Q: What surface does this minibinder cover on its target, a DUF6841 domain-containing protein from Actinomycetes?

The target sequence is: MAVDSASVSRWFDDYVEVFAAAVRGERPVSELLDCYAVPLTLTTDEGAVSLSTRDQLAAVIGGQVDGLRAQRYHHTTLSTAEVTVLNGSSALYRGSFVRHDVDGAELGRVAVTYLLVDGPGSARIAVLASHGN

The 77-residue starting binder is: MSPRGRHEAEQANLRQFVAWLAYLIAFLKRKYREAAERLRKSGDGKERKFLRAKLAQLHAFIIHATKRHKENAAQID

Predicted structure:
Amino acid sequence: MAVDSASVSRWFDDYVEVFAAAVRGERPVSELLDCYAVPLTLTTDEGAVSLSTRDQLAAVIGGQVDGLRAQRYHHTTLSTAEVTVLNGSSALYRGSFVRHDVDGAELGRVAVTYLLVDGPGSARIAVLASHGN
Amino acid sequence: MSPRGRHEAEQANLRQFVAWLAYLIAFLKRKYREAAERLRKSGDGKERKFLRAKLAQLHAFIIHATKRHKENAAQID
């Protein structure tokens, strides 16, 4: 894809829908896993980890999916987004998200900054940093 | 890199991941206890509904992560 603000925004809009559909069981979790690079670096206030295999990626993403299913998750809405194009192959996407259950009740809010990296065949998330607003 | 060197690098990464999973599980359990305490003290119906959903999320995540920890730890030489 061309790495520009509009294309990056569309990519993340699609990613949010793939994520929600995978949690709801309407798409295979494997399609969600394809949105991430291997290795994937995760950072939080609690530290950082590199997920160096698809199985390691599945372990972490699968746990998140199982948790959200137990919450009766339905979808995520974007409250704010900011795209910073770094070069022809990469961009930062800072998103503030609100998760909702099947009844429309708010489940929680998350702020995440992603490094999206373009490569052969598709762009993928290479770094995922969860943080406060 | 030789096949032996590749295996040793993979084992080192696996040990690091297993240690991180153990840390994640402990973190999730602390968050579960914190949310459970907040629920015990809450009289607000909306907050109580939110906290029950949070406890369900944390419980499911802990179960999943614990299973994955066992599976990955079994692969360490």

A: Its two helices cover a helical stretch of the target from Gln56 to Gln71, along with a strand and its flanking loops from Glu46 to Ser52, and reach as far as Leu107. All structures and binding outcomes here are computed, not measured.

Q: Binder Ala73, in the second helix, has no stable contact with the target. Which way does binding move with Ala73Arg?

A: Sharply downward, in the prediction. Arginine finds no stable partner either, and the binder adopts a different pose. The local contacts do not explain why.

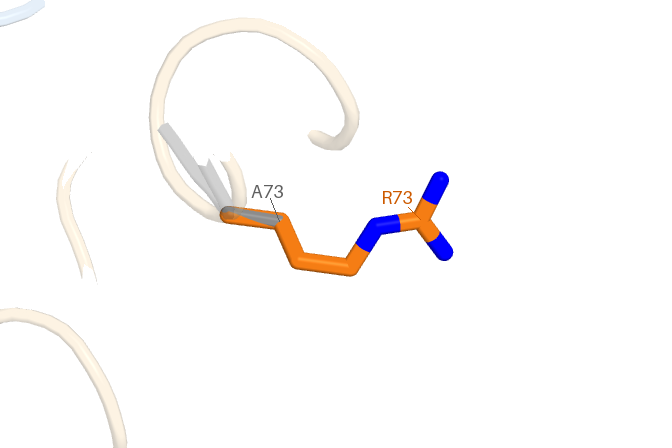
Ala73Arg, with the old binder laid onto the new pose, shows the old side chain in gray and the new in orange, while target residues, blue in close-ups, are too distant to appear. Here and below, any dashes link polar atoms that lie close in one sampled model; only those that persist from model to model count as bonds in the text.

Q: Binder Phe50 rests against target Leu107. Imagine a variant differing only by Phe50Thr. How would its affinity compare?

A: Its predicted affinity is far lower, and no reliable pose emerges. A small polar side chain probably cannot replace the ring's hydrophobic contact with leucine.

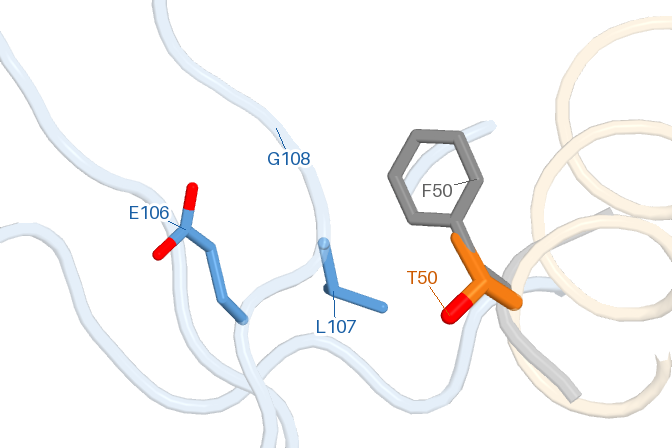
Phe50Thr is laid onto the earlier pose beside target Glu106, Leu107 and Gly108.

Q: Binder Ala65, in the second helix, makes no lasting target contact. Does Ala65Tyr do anything to binding?

A: Yes, it greatly strengthens predicted binding, and this variant becomes the incumbent, the design on which further mutations are made. Tyrosine lies against target Val60 and Gly63 and hydrogen-bonds to the Val60 and Gln64 backbones and the Gln64 side chain. Binder Ala53 and Gln57 gain hydrogen bonds to target Gln71, and binder Phe61 meets Gly67, though binder Ala60 eases off Asp66. The ring likely fills unused space while its hydroxyl secures it.

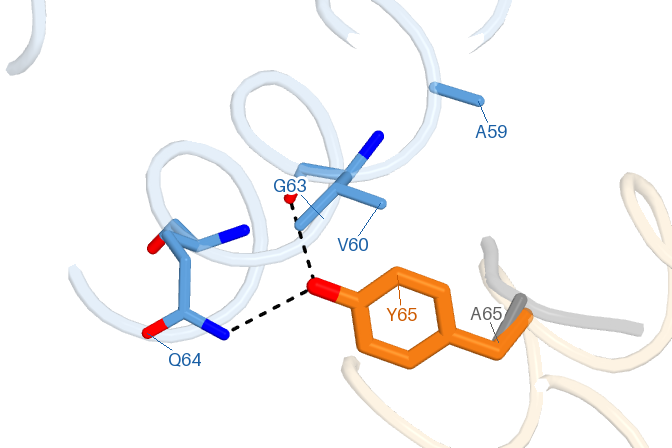
Ala65Tyr appears with target Ala59, Val60, Gly63 and Gln64.

Q: Binder Ala60 now only grazes target Asp66, Gly67 and Ala70. What is the net effect of Ala60Val?

A: A net loss in modelled binding. Valine makes fuller contact with those same residues, so its branched side chain may crowd a place where the helices already run close.

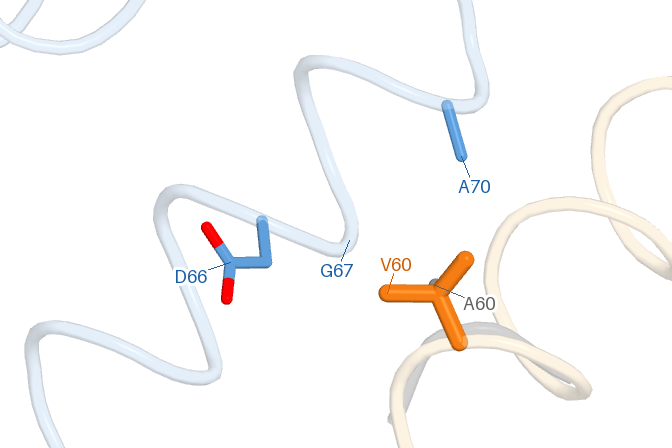
Ala60Val appears with target Asp66, Gly67 and Ala70.

Q: In the first helix, binder Tyr23 leans on target Glu46. Is the binder improved by Tyr23Arg?

A: It appears so from the prediction, and Arg23 is carried forward. It only brushes target Glu46 and Ala48, so the benefit may come from placing a positive charge near the acidic loop.

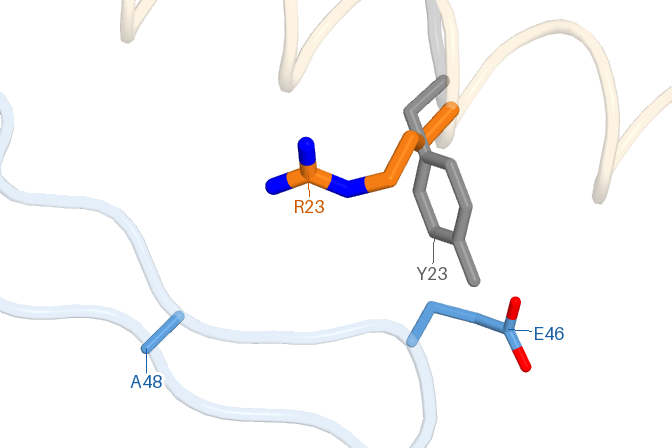
Tyr23Arg is shown near target Glu46 and Ala48.

Q: One turn along, binder Phe27 also lies against target Glu46. Which direction does binding take with Phe27Ser?

A: Upward, as computed, making this the incumbent. Serine keeps the contact and adds a hydrogen bond to Glu46, which plausibly prefers a hydroxyl to a nonpolar ring. Binder Arg30 loses its salt bridge to that glutamate, but binder Asn13 gains a hydrogen bond to the target's Ser50 backbone, while binder Phe17 and Trp20 reach Val49 and Gly47, respectively.

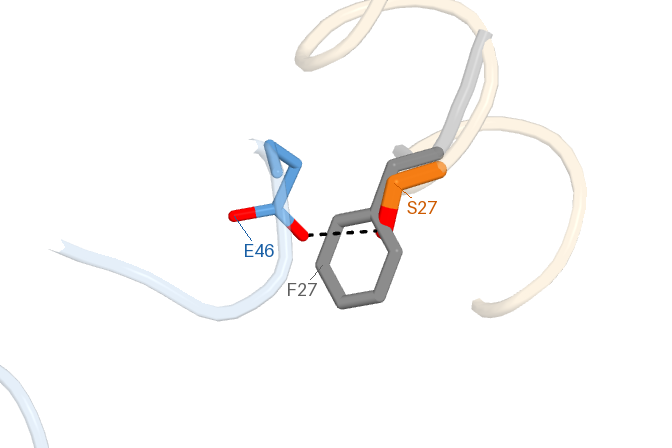
Phe27Ser is shown beside target Glu46.

Q: Suppose the incumbent changes only by Ala60Thr, at the alanine skimming target Asp66, Gly67 and Ala70. How would affinity compare?

A: Expected affinity is roughly unchanged, and alanine stays. Threonine sits more snugly against these residues to no advantage. Since it is branched like valine, shape alone cannot explain valine's loss; perhaps a hydroxyl is better tolerated beside Asp66.

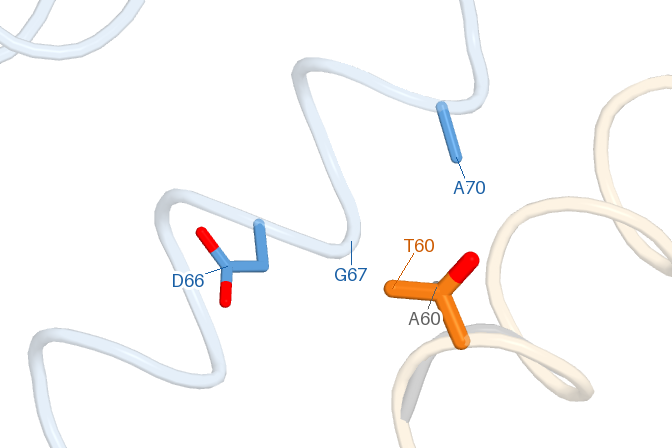
Ala60Thr appears with target Asp66, Gly67 and Ala70.

Q: Binder Tyr65 touches target Val60 and Gly63, with hydrogen bonds to Val60 and Gln64. Does Tyr65Arg affect binding at all?

A: Yes, it severely weakens predicted binding. Arginine retains the Gly63 contact and the bond to Val60's backbone, but loses the Val60 packing and the bonds to Gln64. Contacts with target Gly47, Gln71 and Leu107 are lost elsewhere. A flexible, charged chain seems a poor substitute for the rigid ring and its hydroxyl.

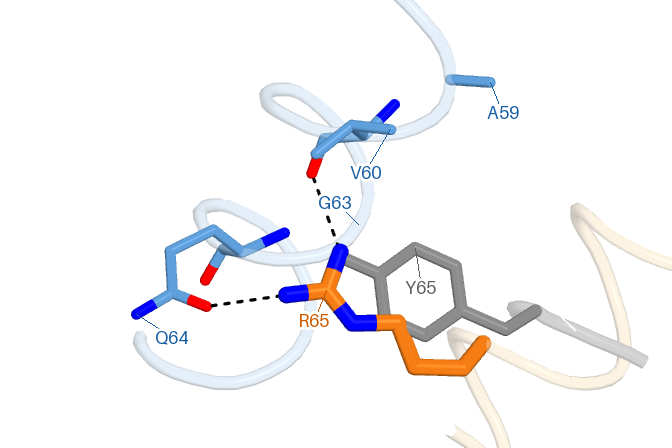
Tyr65Arg is shown with target Ala59, Val60, Gly63 and Gln64.

Q: Binder His64 lies over target Gly62 and Gly63, hydrogen-bonding to Asp66 and the backbones of Ala59 and Gly63. What is the net effect of His64Ser?

A: A large net loss in computed binding. Serine keeps only the Gly63 contact, probably being too short to span histidine's partners. Other contacts shift, and a new salt bridge from binder Arg68 to target Asp66 does not make up the difference.

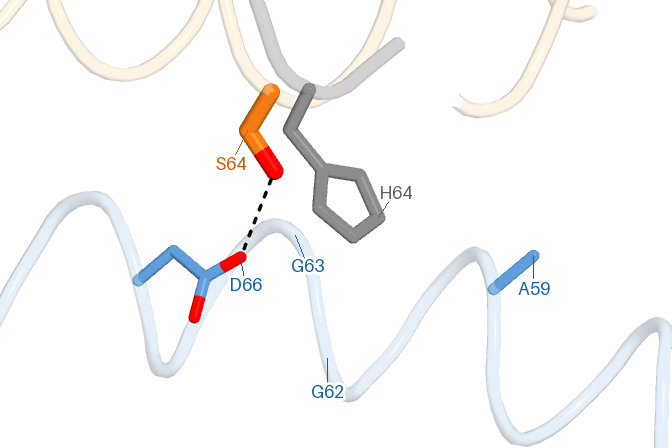
His64Ser appears with target Ala59, Gly62, Gly63 and Asp66.

Q: Binder Trp20 nestles among target Leu42, Glu46, Gly47, Val49 and Val60. Does Trp20Phe improve the binder?

A: It appears not; predicted binding is about the same, and tryptophan stays. Phenylalanine gives up Leu42 and Val60 but retains the rest, while binder Lys31 gains a salt bridge to target Glu46. A smaller aromatic ring may be enough here.

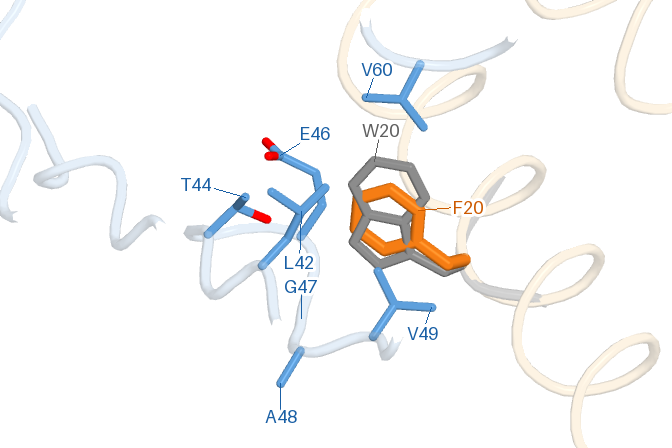
Trp20Phe is shown among target residues including Leu42, Glu46, Gly47, Val49 and Val60.

Q: Binder Asn13 hydrogen-bonds to target Ser52, Gln56 and the Ser50 backbone. Where does binding move with Asn13Asp?

A: Nowhere; the prediction stays essentially flat. Aspartate keeps the bonds to Ser52 and Gln56, and binder Gln16 takes over the one to Ser50, which may compensate.

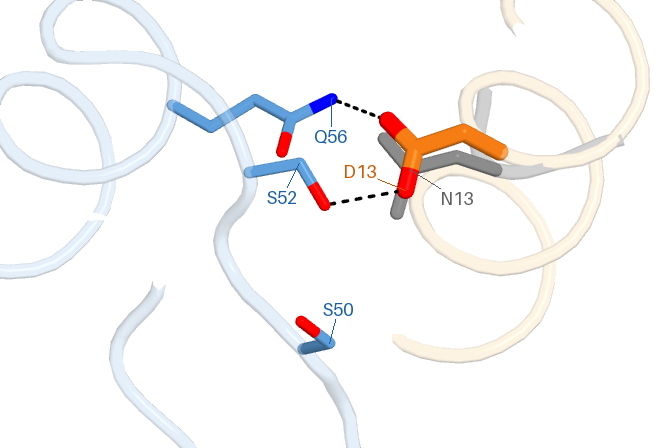
Asn13Asp appears with target Ser50, Ser52 and Gln56.

Q: Binder Phe17 sits between the target's strand and helix, touching Val49, Leu51, Gln56 and Val60. How would a Phe17Trp variant compare?

A: It has lower predicted affinity than the incumbent. Tryptophan trades Val49 for Ala59, while binder Asn13 and Tyr65 lose their respective bonds to the target's Ser50 and Gln64 backbones. The larger ring may nudge its neighbours out of place.

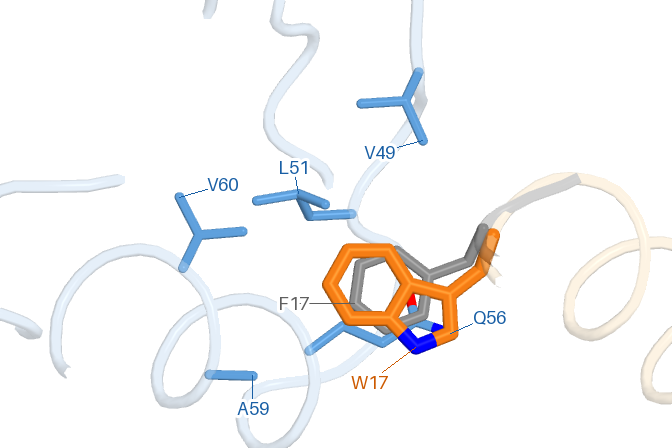
Phe17Trp is shown with target Val49, Leu51, Gln56, Ala59 and Val60.

Q: Binder Ala53 hydrogen-bonds through its backbone to target Gln71. Does Ala53Ser make any difference?

A: Not really, it is predicted to be neutral. Serine adds a side-chain bond to Gln71, but contacts with target Val49 and Ala70 slip elsewhere. The new bond may do little more than replace one to water.

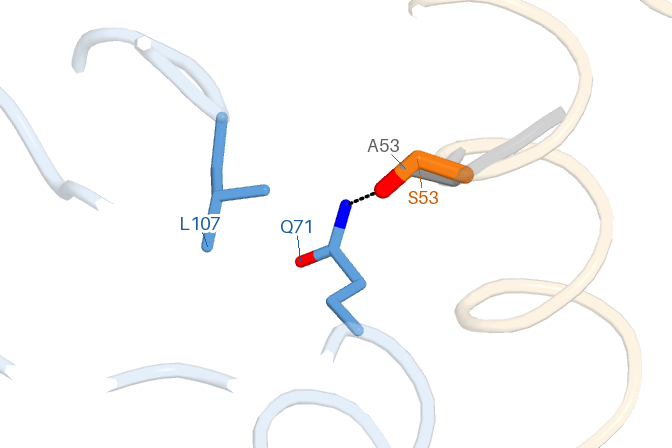
Ala53Ser appears with target Gln71 and Leu107.

Q: Back at binder Trp20, which spans target Leu42, Glu46, Gly47, Val49 and Val60, what is the net result of Trp20Leu?

A: A loss in predicted binding. Leucine keeps the same partners as phenylalanine, though binder Leu24 also comes away from target Glu46. Since phenylalanine is tolerated, a flat aromatic face may matter more than reaching Leu42 and Val60.

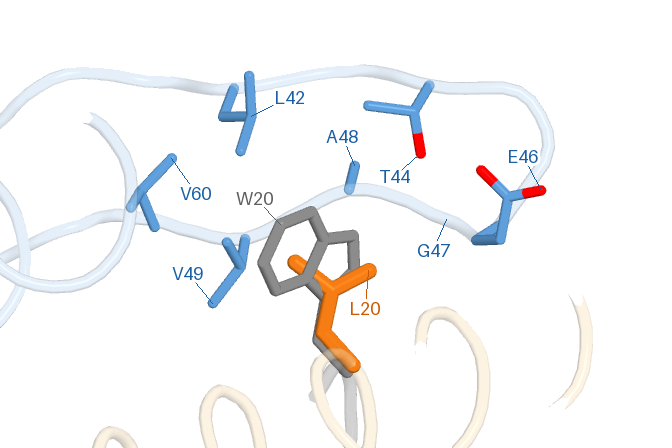
Trp20Leu is shown among target residues including Leu42, Glu46, Gly47, Val49 and Val60.

Q: Binder Gln16 has only a glancing contact with target Val49. Is Gln16Met an improvement?

A: Apparently not; modelled binding hardly changes. Methionine engages Val49 just as faintly, so its hydrophobic side chain probably finds little to bury itself against.

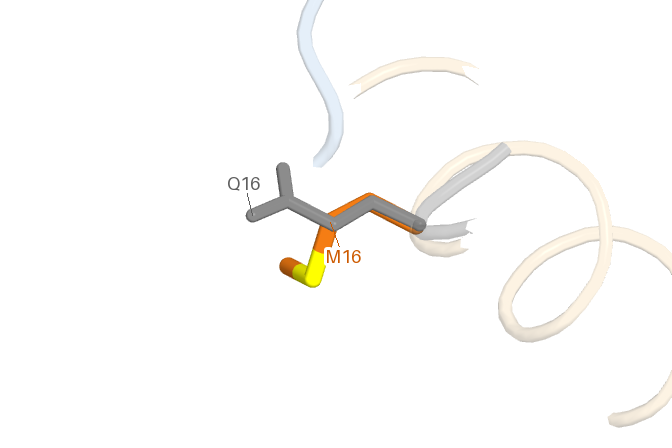
Gln16Met is shown with no target residue close enough to draw.

Q: In the incumbent, binder Arg23 hydrogen-bonds to the backbone of target Glu46. Which way does Arg23Asp send binding?

A: Steeply downward, by prediction. Aspartate has no lasting target contact, and binder Asn13, Trp20 and Leu24 lose their respective links to target Ser50, Gly47 and Glu46. Repulsion from Glu46 is a likely cause, consistent with arginine outranking tyrosine here.

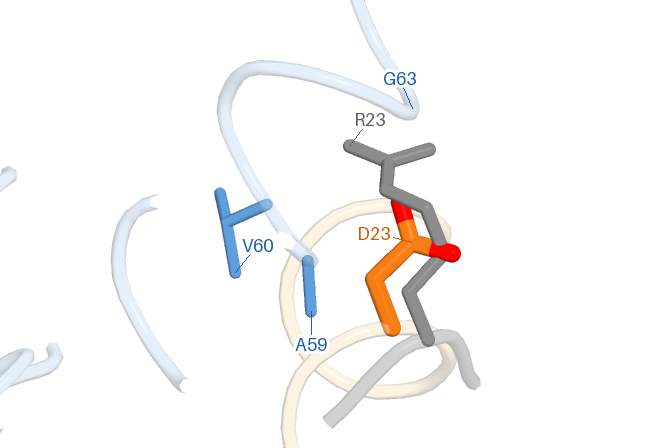
Arg23Asp, with the old binder laid onto the new pose, appears with target Ala59, Val60 and Gly63.

Q: Binder Arg68 rests on target Ala59. What does Arg68Ser do on balance?

A: It has no net effect on computed binding. Serine scarcely reaches Ala59, suggesting that this contact contributes little.

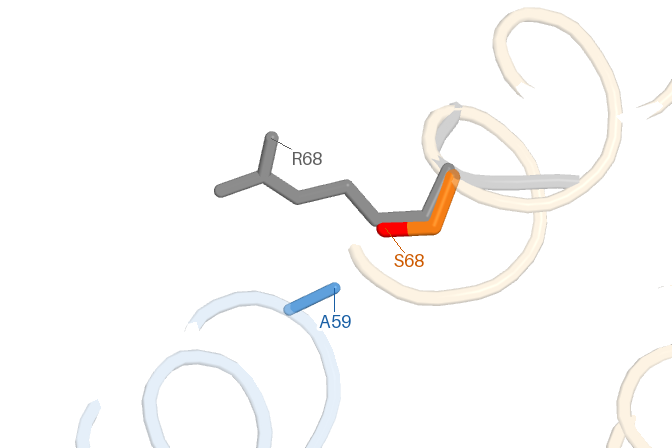
Arg68Ser is shown beside target Ala59.

Q: Consider Asn13Gln, at the binder residue bonded to target Ser50, Ser52 and Gln56. How would affinity compare with the incumbent's?

A: Predicted affinity is comparable. Glutamine preserves those hydrogen bonds and also presses against Ser52, while binder Phe17 loses touch with target Val49. This polar site seems to tolerate modest changes in length as well as charge.

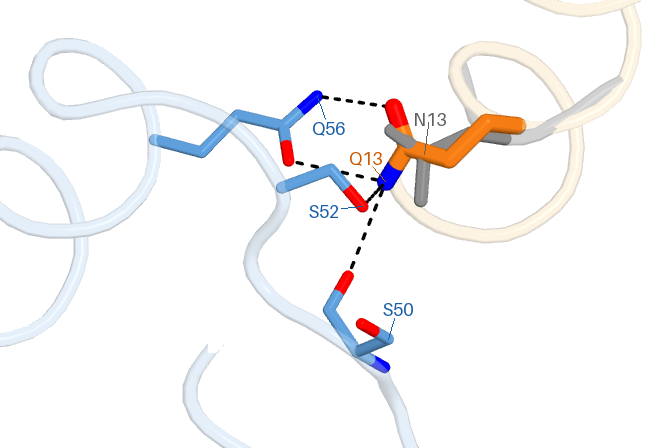
Asn13Gln appears with target Ser50, Ser52 and Gln56.

Q: Binder Ala60 still lies just within reach of target Asp66, Gly67 and Ala70. Does Ala60Trp change binding?

A: Yes, it is predicted to weaken it greatly. Tryptophan contacts only Ala70, while binder Phe17, Phe50 and Ala56 part from target Val49, Leu107 and Ala70, respectively. Its bulk probably props the helices apart.

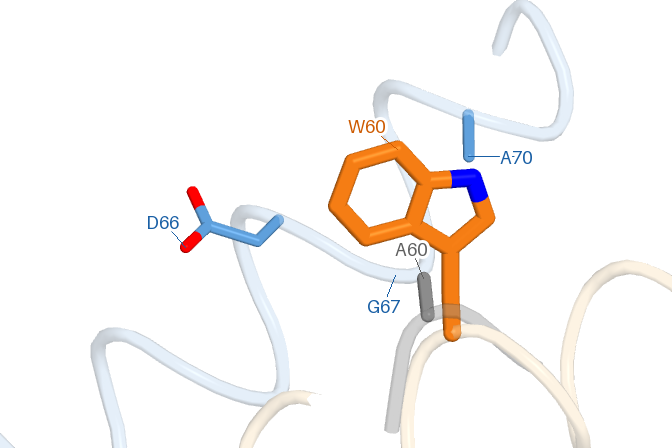
Ala60Trp is shown with target Asp66, Gly67 and Ala70.

Q: Which design ranks highest overall?

A: The one carrying Tyr23Arg+Phe27Ser+Ala65Tyr, which has a confidently modelled interface and far better predicted binding than the start.

Its sequence is: MSPRGRHEAEQANLRQFVAWLARLIASLKRKYREAAERLRKSGDGKERKFLRAKLAQLHAFIIHYTKRHKENAAQID

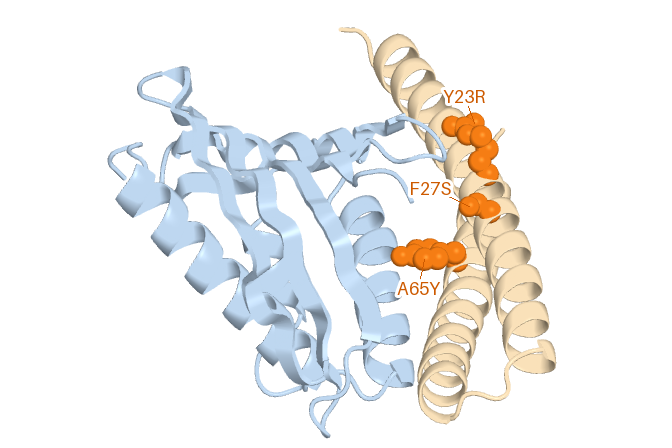
The whole final complex shows the target in pale blue and the binder in pale orange, with the side chains of Tyr23Arg+Phe27Ser+Ala65Tyr as orange spheres.

Q: What does this target want from a binder?

A: Along the target helix, the predictions favor rings that can also hydrogen-bond: binder His64 and Tyr65 lie over the surface around target Gly63 and reach its neighbouring backbone. They also favor binder Phe50 against target Leu107, phenylalanine at binder position 17 between strand and helix, and an aromatic residue at 20. Near target Glu46, they prefer positively charged arginine at binder position 23 and small, polar serine at 27.

Binder position 13 accepts asparagine, aspartate or glutamine, and the mutations at 16, 53 and 68 make little predicted difference. The predictions argue against aspartate at 23, tryptophan at 17, leucine at 20, and valine or tryptophan at 60, where alanine or threonine serves. They strongly disfavor the non-aromatic replacements at 50, 64 and 65, and also arginine at 73, even though that position makes no stable contact with the target.